Fitting a nanobody to the helical face of an immunity protein

How does a binder grip a surface with so few handles? The target is a colicin/pyocin immunity protein from Actinomycetes, possibly a single domain of it. The helical site is rich in alanine, with leucine, threonine and glycine mixed in, and offers little charge beyond a glutamate. The structures here are computer models, so read every effect on binding as a prediction, not a measurement.

The target sequence is MELRPELCPPVVPAQSIAELCTAIETIEGLLERGESADAAIAAFNAGTDHAYTAHDFLTYWKSRDVEDFAIEAARPALPKVENVTRDELIEIVRRIQRADDDTDYYVLLLHTNVLHPRVTDLIFYPPPELANASPEDIVDAVLSYRPIAL

The starting nanobody is QVQLQESGGGLVQAGGSLRLSCTTSGLTKIYAALSWFRQAPGEEREFVGAISGTDGSTDYADSVKGRFTISRDNAKNTFYLQMNSLKTEDTAVYYCAAAYVDLTSSEEDYDYWGQGTQVTVSS

This is the structural model for those sequences.
Amino acid sequence: MELRPELCPPVVPAQSIAELCTAIETIEGLLERGESADAAIAAFNAGTDHAYTAHDFLTYWKSRDVEDFAIEAARPALPKVENVTRDELIEIVRRIQRADDDTDYYVLLLHTNVLHPRVTDLIFYPPPELANASPEDIVDAVLSYRPIAL
Amino acid sequence: QVQLQESGGGLVQAGGSLRLSCTTSGLTKIYAALSWFRQAPGEEREFVGAISGTDGSTDYADSVKGRFTISRDNAKNTFYLQMNSLKTEDTAVYYCAAAYVDLTSSEEDYDYWGQGTQVTVSS
């Protein structure tokens, strides 16, 4: 299924990735030297519309490259989309399960657009009743979450 | 590549005024410091002043305090050096620069530089 543009990861220009990588490495260097990074982090967050902390700059490398962090920072922190349909959620979950490019973005998009507080666990650490679940089964579980069901 | 572009340089008589502009490309709001440096022939490049990218606070070299003012227009991705009461010793190539670190007079902390614009102050 093709997703409408509002549900697709924004394309990040190479120049933006380079600038953000340099900013991230500068902030990381300040923190590692025990120098204040407060102004640099404030500028980074203001320019990207994110709320990263010093901890984020000291720990991102545990799971990803600096370019992956830069791409995340260049994209919306809260990609809320109006009128997301069941079929669109199913396709987002399918892309996450296939481990397509931009999986981190689709996880964020899914989490932002549903009420279930642990939707990521339903996919990556499912309870026994969702072992081997289809994308359809996962989305139906997500959409049945209280308090909407009341 | 990030580009910084200076404009507004030229010839001016001592006691006159001149306004330099620096236009930035890319993600202009992520820089913690925006600055001006200058280099006279045969001399090392020296700090003129800087403006904070976050709170708009400024810092100036003693030789220009009270005569020069840095300001910023975020809507135009531009910052300015207003130079008043110019002296012949202000003659130099003026460079704008951007840094990810807080206000600093150390040129090695600046990651991006303009090409420079000539300012000549005649007596």

Numbering runs sequentially along each chain, not by an antibody scheme. All replacements are in the nanobody, and each mutant is compared with the baseline, the best design so far.

What happens when Leu27→Phe and Tyr31→Ile in CDR1 join Thr54→Ser in CDR2 and Val101→Arg in CDR3? Leu27 lies against target Ser16 and Leu20, its backbone hydrogen-bonding to Glu19. Tyr31 also bonds to Glu19, Thr54 meets Ala42 and Ala43, and Val101 meets Leu30. The mutant is predicted to diminish binding and has no reliable placement. Losing the tyrosine hydroxyl or putting charge beside a leucine could be responsible, but the effects cannot be separated.

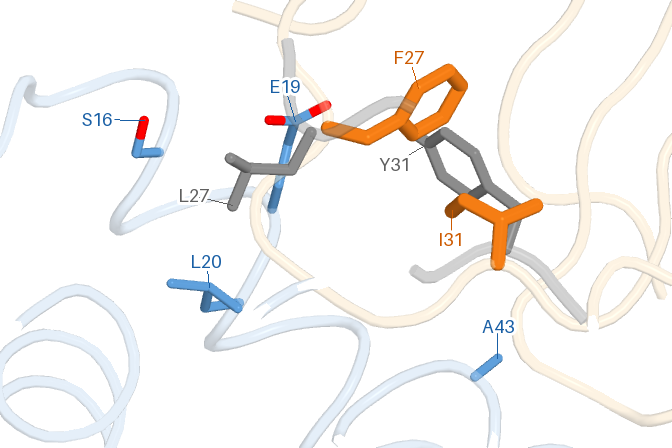
Leu27→Phe and Tyr31→Ile are overlaid on the earlier pose near target Ser16, Glu19, Leu20 and Ala43, with old side chains gray, new ones orange and target residues blue. Dashes in these pictures mark polar contacts in a single prediction; only those that persist from model to model count as bonds in the text.

What does Tyr100→Phe do in CDR3? The tyrosine rests on target Thr22, Ala23 and Thr26 and hydrogen-bonds to the Glu19 backbone. This replacement is predicted to boost binding and enters the baseline. The ring keeps its packing without the hydrogen bond, while nanobody Lys29 reaches Gly47 and Leu27 leaves Ser16. A plain ring probably suits these methyl groups better than one carrying a hydroxyl that must shed water.

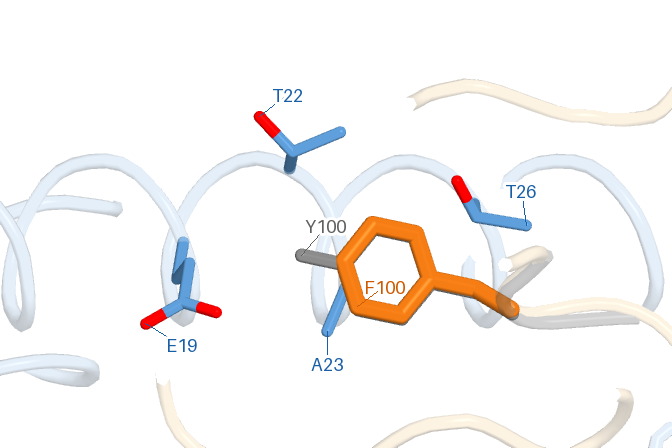
Tyr100→Phe is shown with target Glu19, Thr22, Ala23 and Thr26.

How does Ser105→Asp fare, at a CDR3 position with no steady target contact? Predicted binding is essentially unchanged, so serine stays. The aspartate finds no partner either and probably faces water.

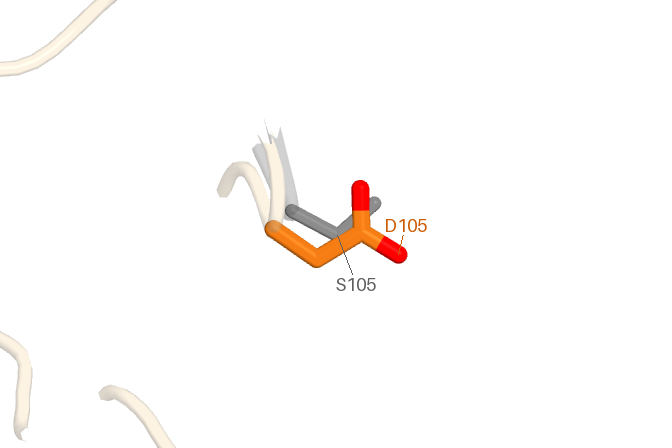
Ser105→Asp is shown, with no target residue close enough to draw.

What follows from combining Thr28→Phe and Ala32→Pro in CDR1, Gly53→Ala in CDR2 and Asp111→Tyr in CDR3? Thr28 and Gly53 have no lasting contacts, Ala32 grazes target Ala39, Ala40 and Ala43, and Asp111 brushes Thr22. The set is predicted to boost binding and is carried forward whole. Pro32 now sits firmly on those alanines and Tyr111 on Thr22, while Phe28 and Ala53 remain out of contact. Tyr31 adds packing against Glu19, and Thr54 leaves Ala42 and Ala43. Better nonpolar coverage and a stiffer CDR1 are plausible reasons, though no single replacement can claim the gain.

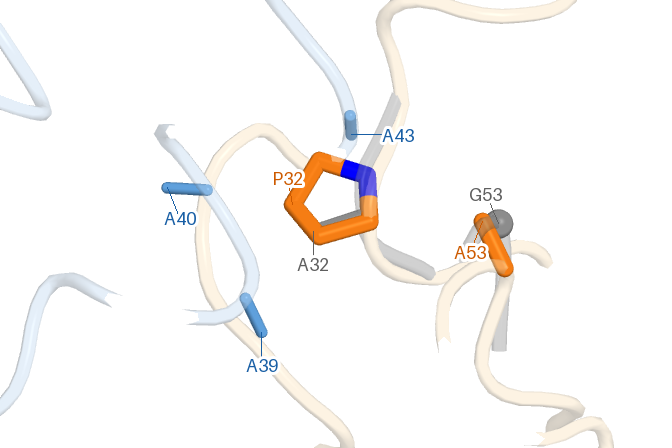
Ala32→Pro and Gly53→Ala are shown with target Ala39, Ala40 and Ala43.

Does Ser105→Asp act differently on this baseline, where the serine still has no stable hold on the target? It is predicted to leave binding about where it was and is not kept. The aspartate again makes no steady contact.

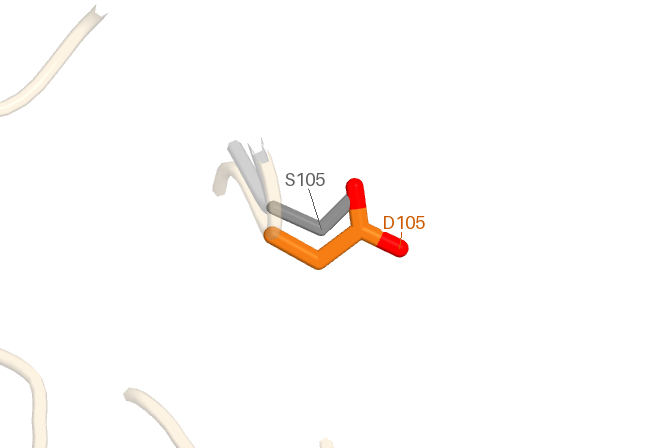
Ser105→Asp appears without target residues, as none lies near enough.

What about Pro32→Val, where proline covers target Ala39, Ala40 and Ala43? It is predicted to diminish binding sharply. Valine keeps Ala39 and Ala40 but misses Ala43. Farther away, nanobody Val2 and Tyr31 stop packing on Glu19, and Ser25 loses its backbone hydrogen bond to Gln15. Both side chains are small and nonpolar, so these scattered losses suggest that proline's constrained backbone helps align the wider interface.

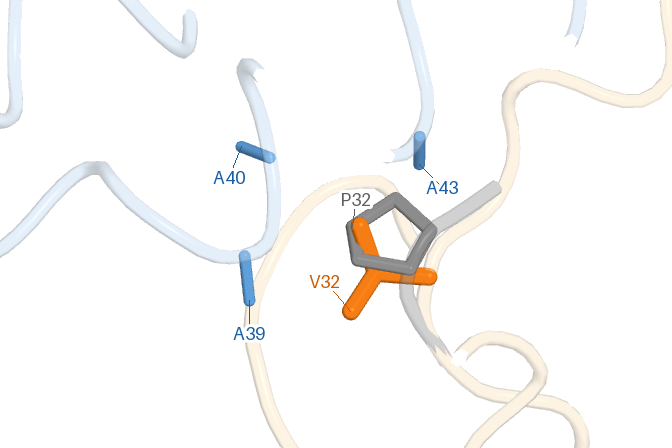
Pro32→Val is shown beside target Ala39, Ala40 and Ala43.

How do Lys29→Asn in CDR1 and Asp102→Gly in CDR3 work together? Lys29 only skims target Ala43, Ala46 and Gly47, while Asp102 rests on Ala39. The pair is predicted to diminish binding greatly, and no dependable pose emerges. Glycine removes a contacting side chain and may loosen CDR3, but the shortening at position 29 could matter too.

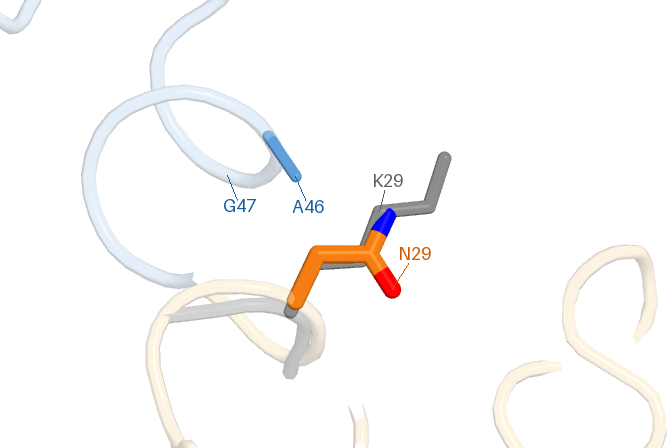
Lys29→Asn is shown near target Ala46 and Gly47.

What is the effect of Ile30→Gln, in a CDR1 residue nestled against target Glu19, Leu20 and Gly47? This replacement alone is predicted to diminish binding severely, leaving the nanobody's position uncertain. Glutamine trades a branched hydrocarbon for a flexible amide, which probably finds too few polar partners in this niche to repay the loss of water.

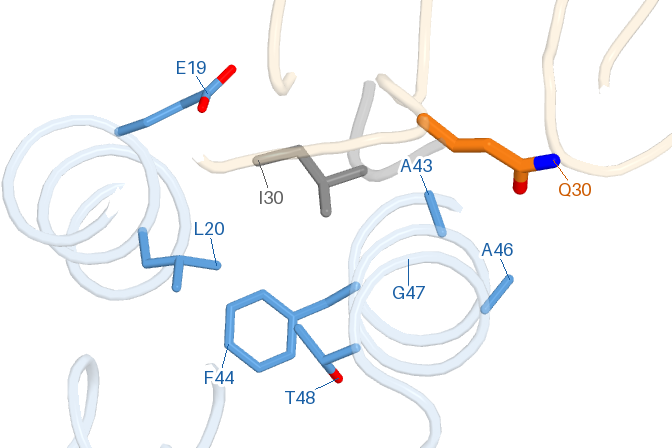
Ile30→Gln is overlaid on the earlier pose among target residues including Glu19, Leu20, Phe44 and Gly47.

What comes of Leu34→Phe in CDR1 with Thr54→Ser in CDR2? Leu34 makes no steady target contact, and Thr54 just grazes Ala39. The mutant is predicted to boost binding and becomes the baseline. Phe34 stays off the target and Ser54 still only grazes Ala39, so the contacts do not explain the gain. Better internal support for the loops is one possibility.

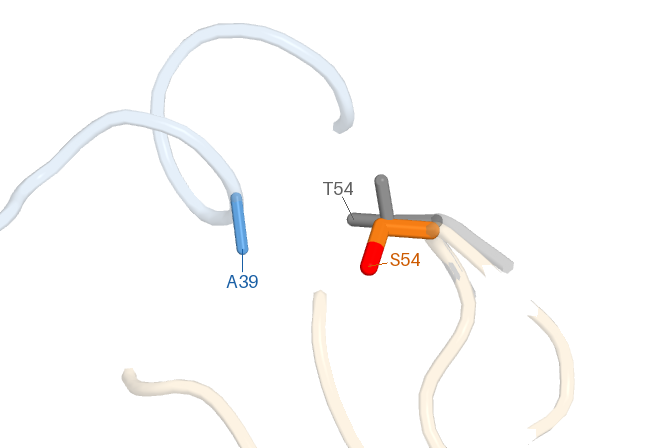
Thr54→Ser is shown next to target Ala39.

What if CDR3 takes both Ser105→Asp and Ser106→Asp, where neither serine steadily touches the target? Predicted binding holds about level, and the baseline stands. Neither aspartate engages the target, so the added charge probably stays in solvent.

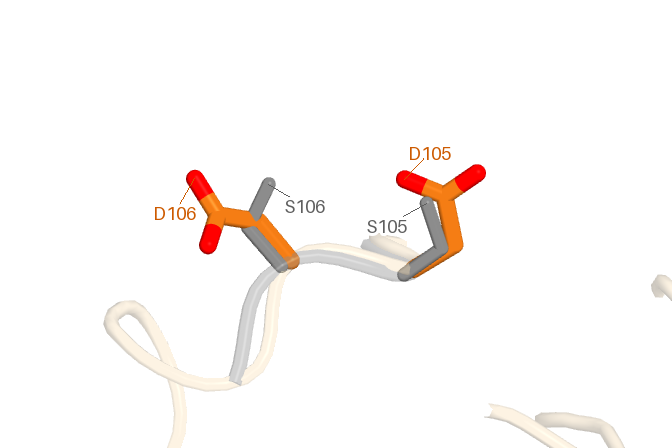
Ser105→Asp and Ser106→Asp are shown, with the target too distant to draw.

How does the interface respond to Ile30→Met, Tyr31→Glu, Phe100→Trp and Asp102→Glu? In this baseline Ile30 contacts target Glu19, Leu20, Phe44 and Gly47, and Tyr31 both bonds to and leans on Glu19. Phe100 spans Glu19, Thr22, Ala23 and Thr26, and Asp102 meets Ala39. Together the replacements are predicted to diminish binding steeply, with no trustworthy pose. Glu31 may repel Glu19, and the longer or bulkier side chains may fit poorly, but none is tested alone.

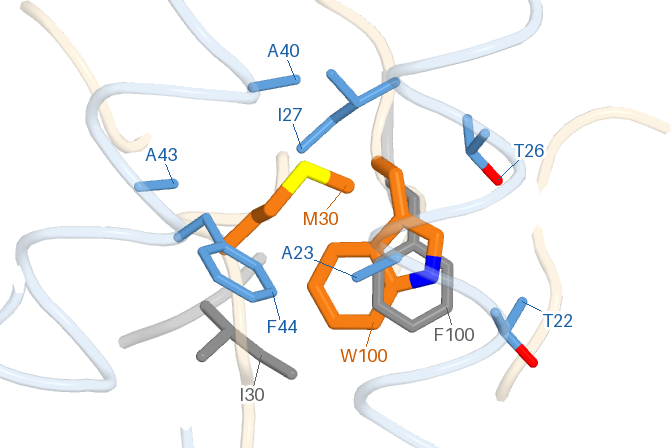
Ile30→Met and Phe100→Trp are overlaid on the earlier pose near target residues including Thr22, Ala23, Thr26 and Phe44.

And Ser105→Asp by itself on the present baseline, with the serine still free of steady contacts? No appreciable change in binding is predicted, and serine remains. Aspartate likewise stays clear of the target, consistent with an exposed position.

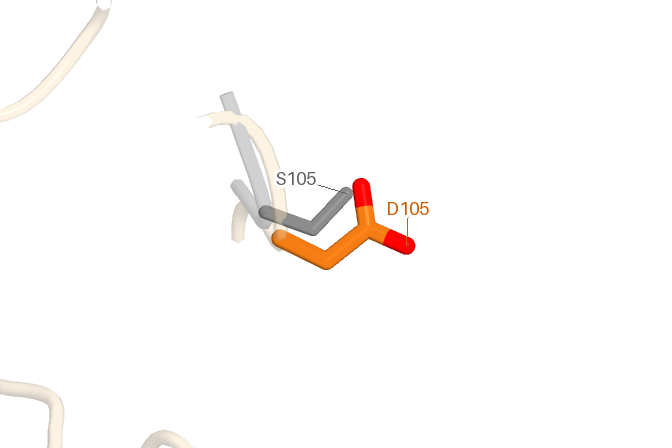
Ser105→Asp is shown with no target residue in drawing range.

What results from Leu27→His, Ile30→Arg, Ser54→Ile and, in CDR3, Tyr112→Arg? Leu27 lies on target Glu19 and Leu20 and keeps its backbone bond to Glu19. Ile30 fills the niche by Leu20 and Phe44, Ser54 brushes Ala39, and Tyr112 rests on Glu19. The mutant is predicted to diminish binding greatly and cannot be placed with confidence. Arginine might in principle pair with Glu19, but a charge at position 30 probably suits that niche poorly, much as glutamine does. The other replacements may share the blame.

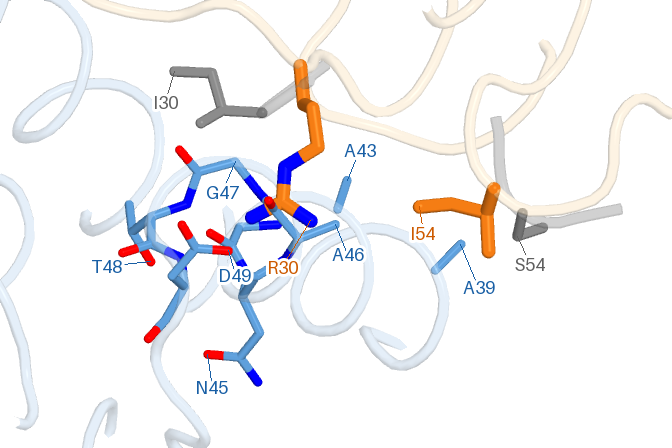
Ile30→Arg and Ser54→Ile are overlaid on the earlier pose near target residues including Ala39, Ala43, Phe44 and Gly47.

What does Asp102→Leu do, given that the aspartate sits against target Ala39? It is predicted to diminish binding by a wide margin. Leucine still packs on Ala39, so the contacts offer no explanation. Aspartate's short, charged side chain may help shape CDR3 or keep this edge hydrated, which would also fit the mutants containing glycine or glutamate here.

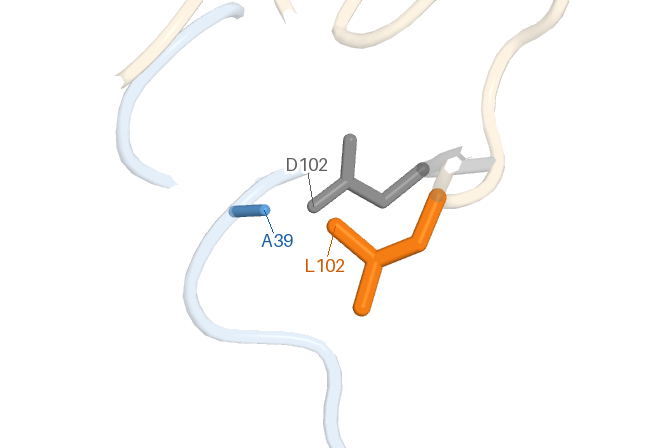
Asp102→Leu is shown against target Ala39.

How do Phe100→Arg and Tyr111→Leu fare? The phenylalanine covers target Glu19, Thr22, Ala23 and Thr26, and the tyrosine adjoins Thr22. This pair is predicted to diminish binding drastically, and no convincing pose remains. Removing both rings probably strips flat packing surface from the helix while putting charge over methyl groups, though each replacement's share is unknown.

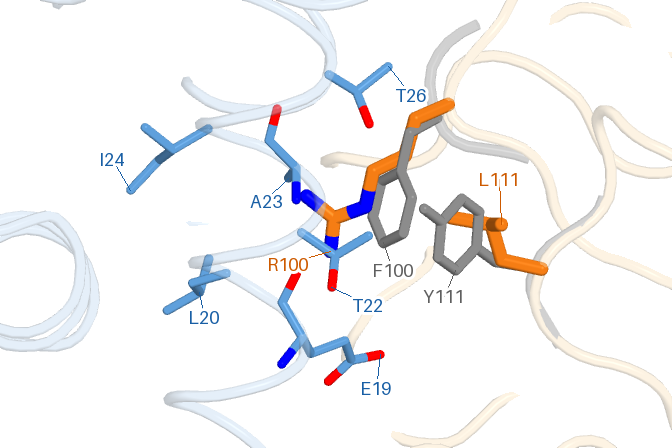
Phe100→Arg and Tyr111→Leu are overlaid on the earlier pose near target residues including Glu19, Thr22, Ala23 and Thr26.

What happens with Leu27→Ser, Tyr31→His, Val101→His and Tyr111→Thr? Leu27 meets target Glu19 and Leu20, Tyr31 bonds to and packs against Glu19, Val101 touches Leu30, and Tyr111 touches Thr22. The combination is predicted to diminish binding heavily, and the modeled placement is unreliable. Each new residue is smaller or more polar, so a collective loss of nonpolar packing is a likely cause.

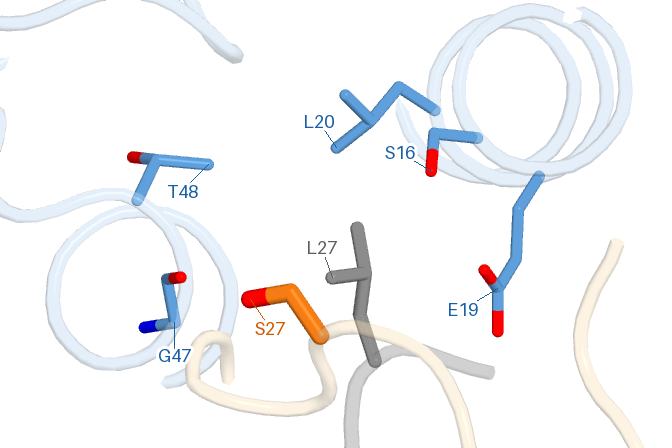
Leu27→Ser is overlaid on the earlier pose near target Ser16, Glu19, Leu20, Gly47 and Thr48.

The best design overall carries Thr28→Phe, Ala32→Pro, Leu34→Phe, Gly53→Ala, Thr54→Ser, Tyr100→Phe and Asp111→Tyr. It is predicted to bind far better than the starting nanobody, with a confidently modeled interface.

Its sequence is QVQLQESGGGLVQAGGSLRLSCTTSGLFKIYPAFSWFRQAPGEEREFVGAISASDGSTDYADSVKGRFTISRDNAKNTFYLQMNSLKTEDTAVYYCAAAFVDLTSSEEDYYYWGQGTQVTVSS

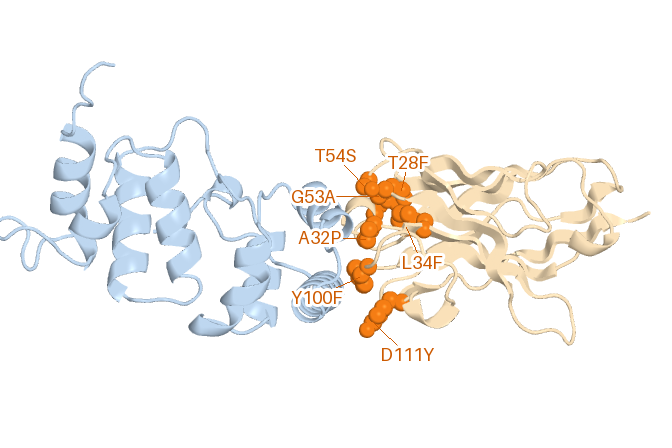
The whole final complex shows the target in pale blue and the nanobody in pale orange, with side chains that differ from the start as orange spheres.

What, then, does this target want? The predictions favor close nonpolar packing through CDR1 and CDR3. Single replacements support branched, hydrophobic Ile30 by target Leu20 and Phe44, rigid Pro32 over Ala39, Ala40 and Ala43, and the plain ring of Phe100 across Thr22, Ala23 and Thr26. Leu27 on target Leu20, Val101 on Leu30 and Tyr111 on Thr22 extend that surface, though they are tested only in combinations.

The modeled polar anchors are target Glu19 and Gln15. Glu19 takes hydrogen bonds from Tyr31 and the Leu27 backbone and is flanked by nonpolar groups, including the Tyr112 ring. Gln15 makes backbone hydrogen bonds with framework Gln1, Val2 and Ser25.

The predictions argue against polar or charged side chains at the nonpolar contacts, against giving up proline at nanobody position 32, and against making Asp102 hydrophobic merely because it neighbors an alanine. Negative charge at positions 105 and 106 is tolerated but brings no predicted benefit.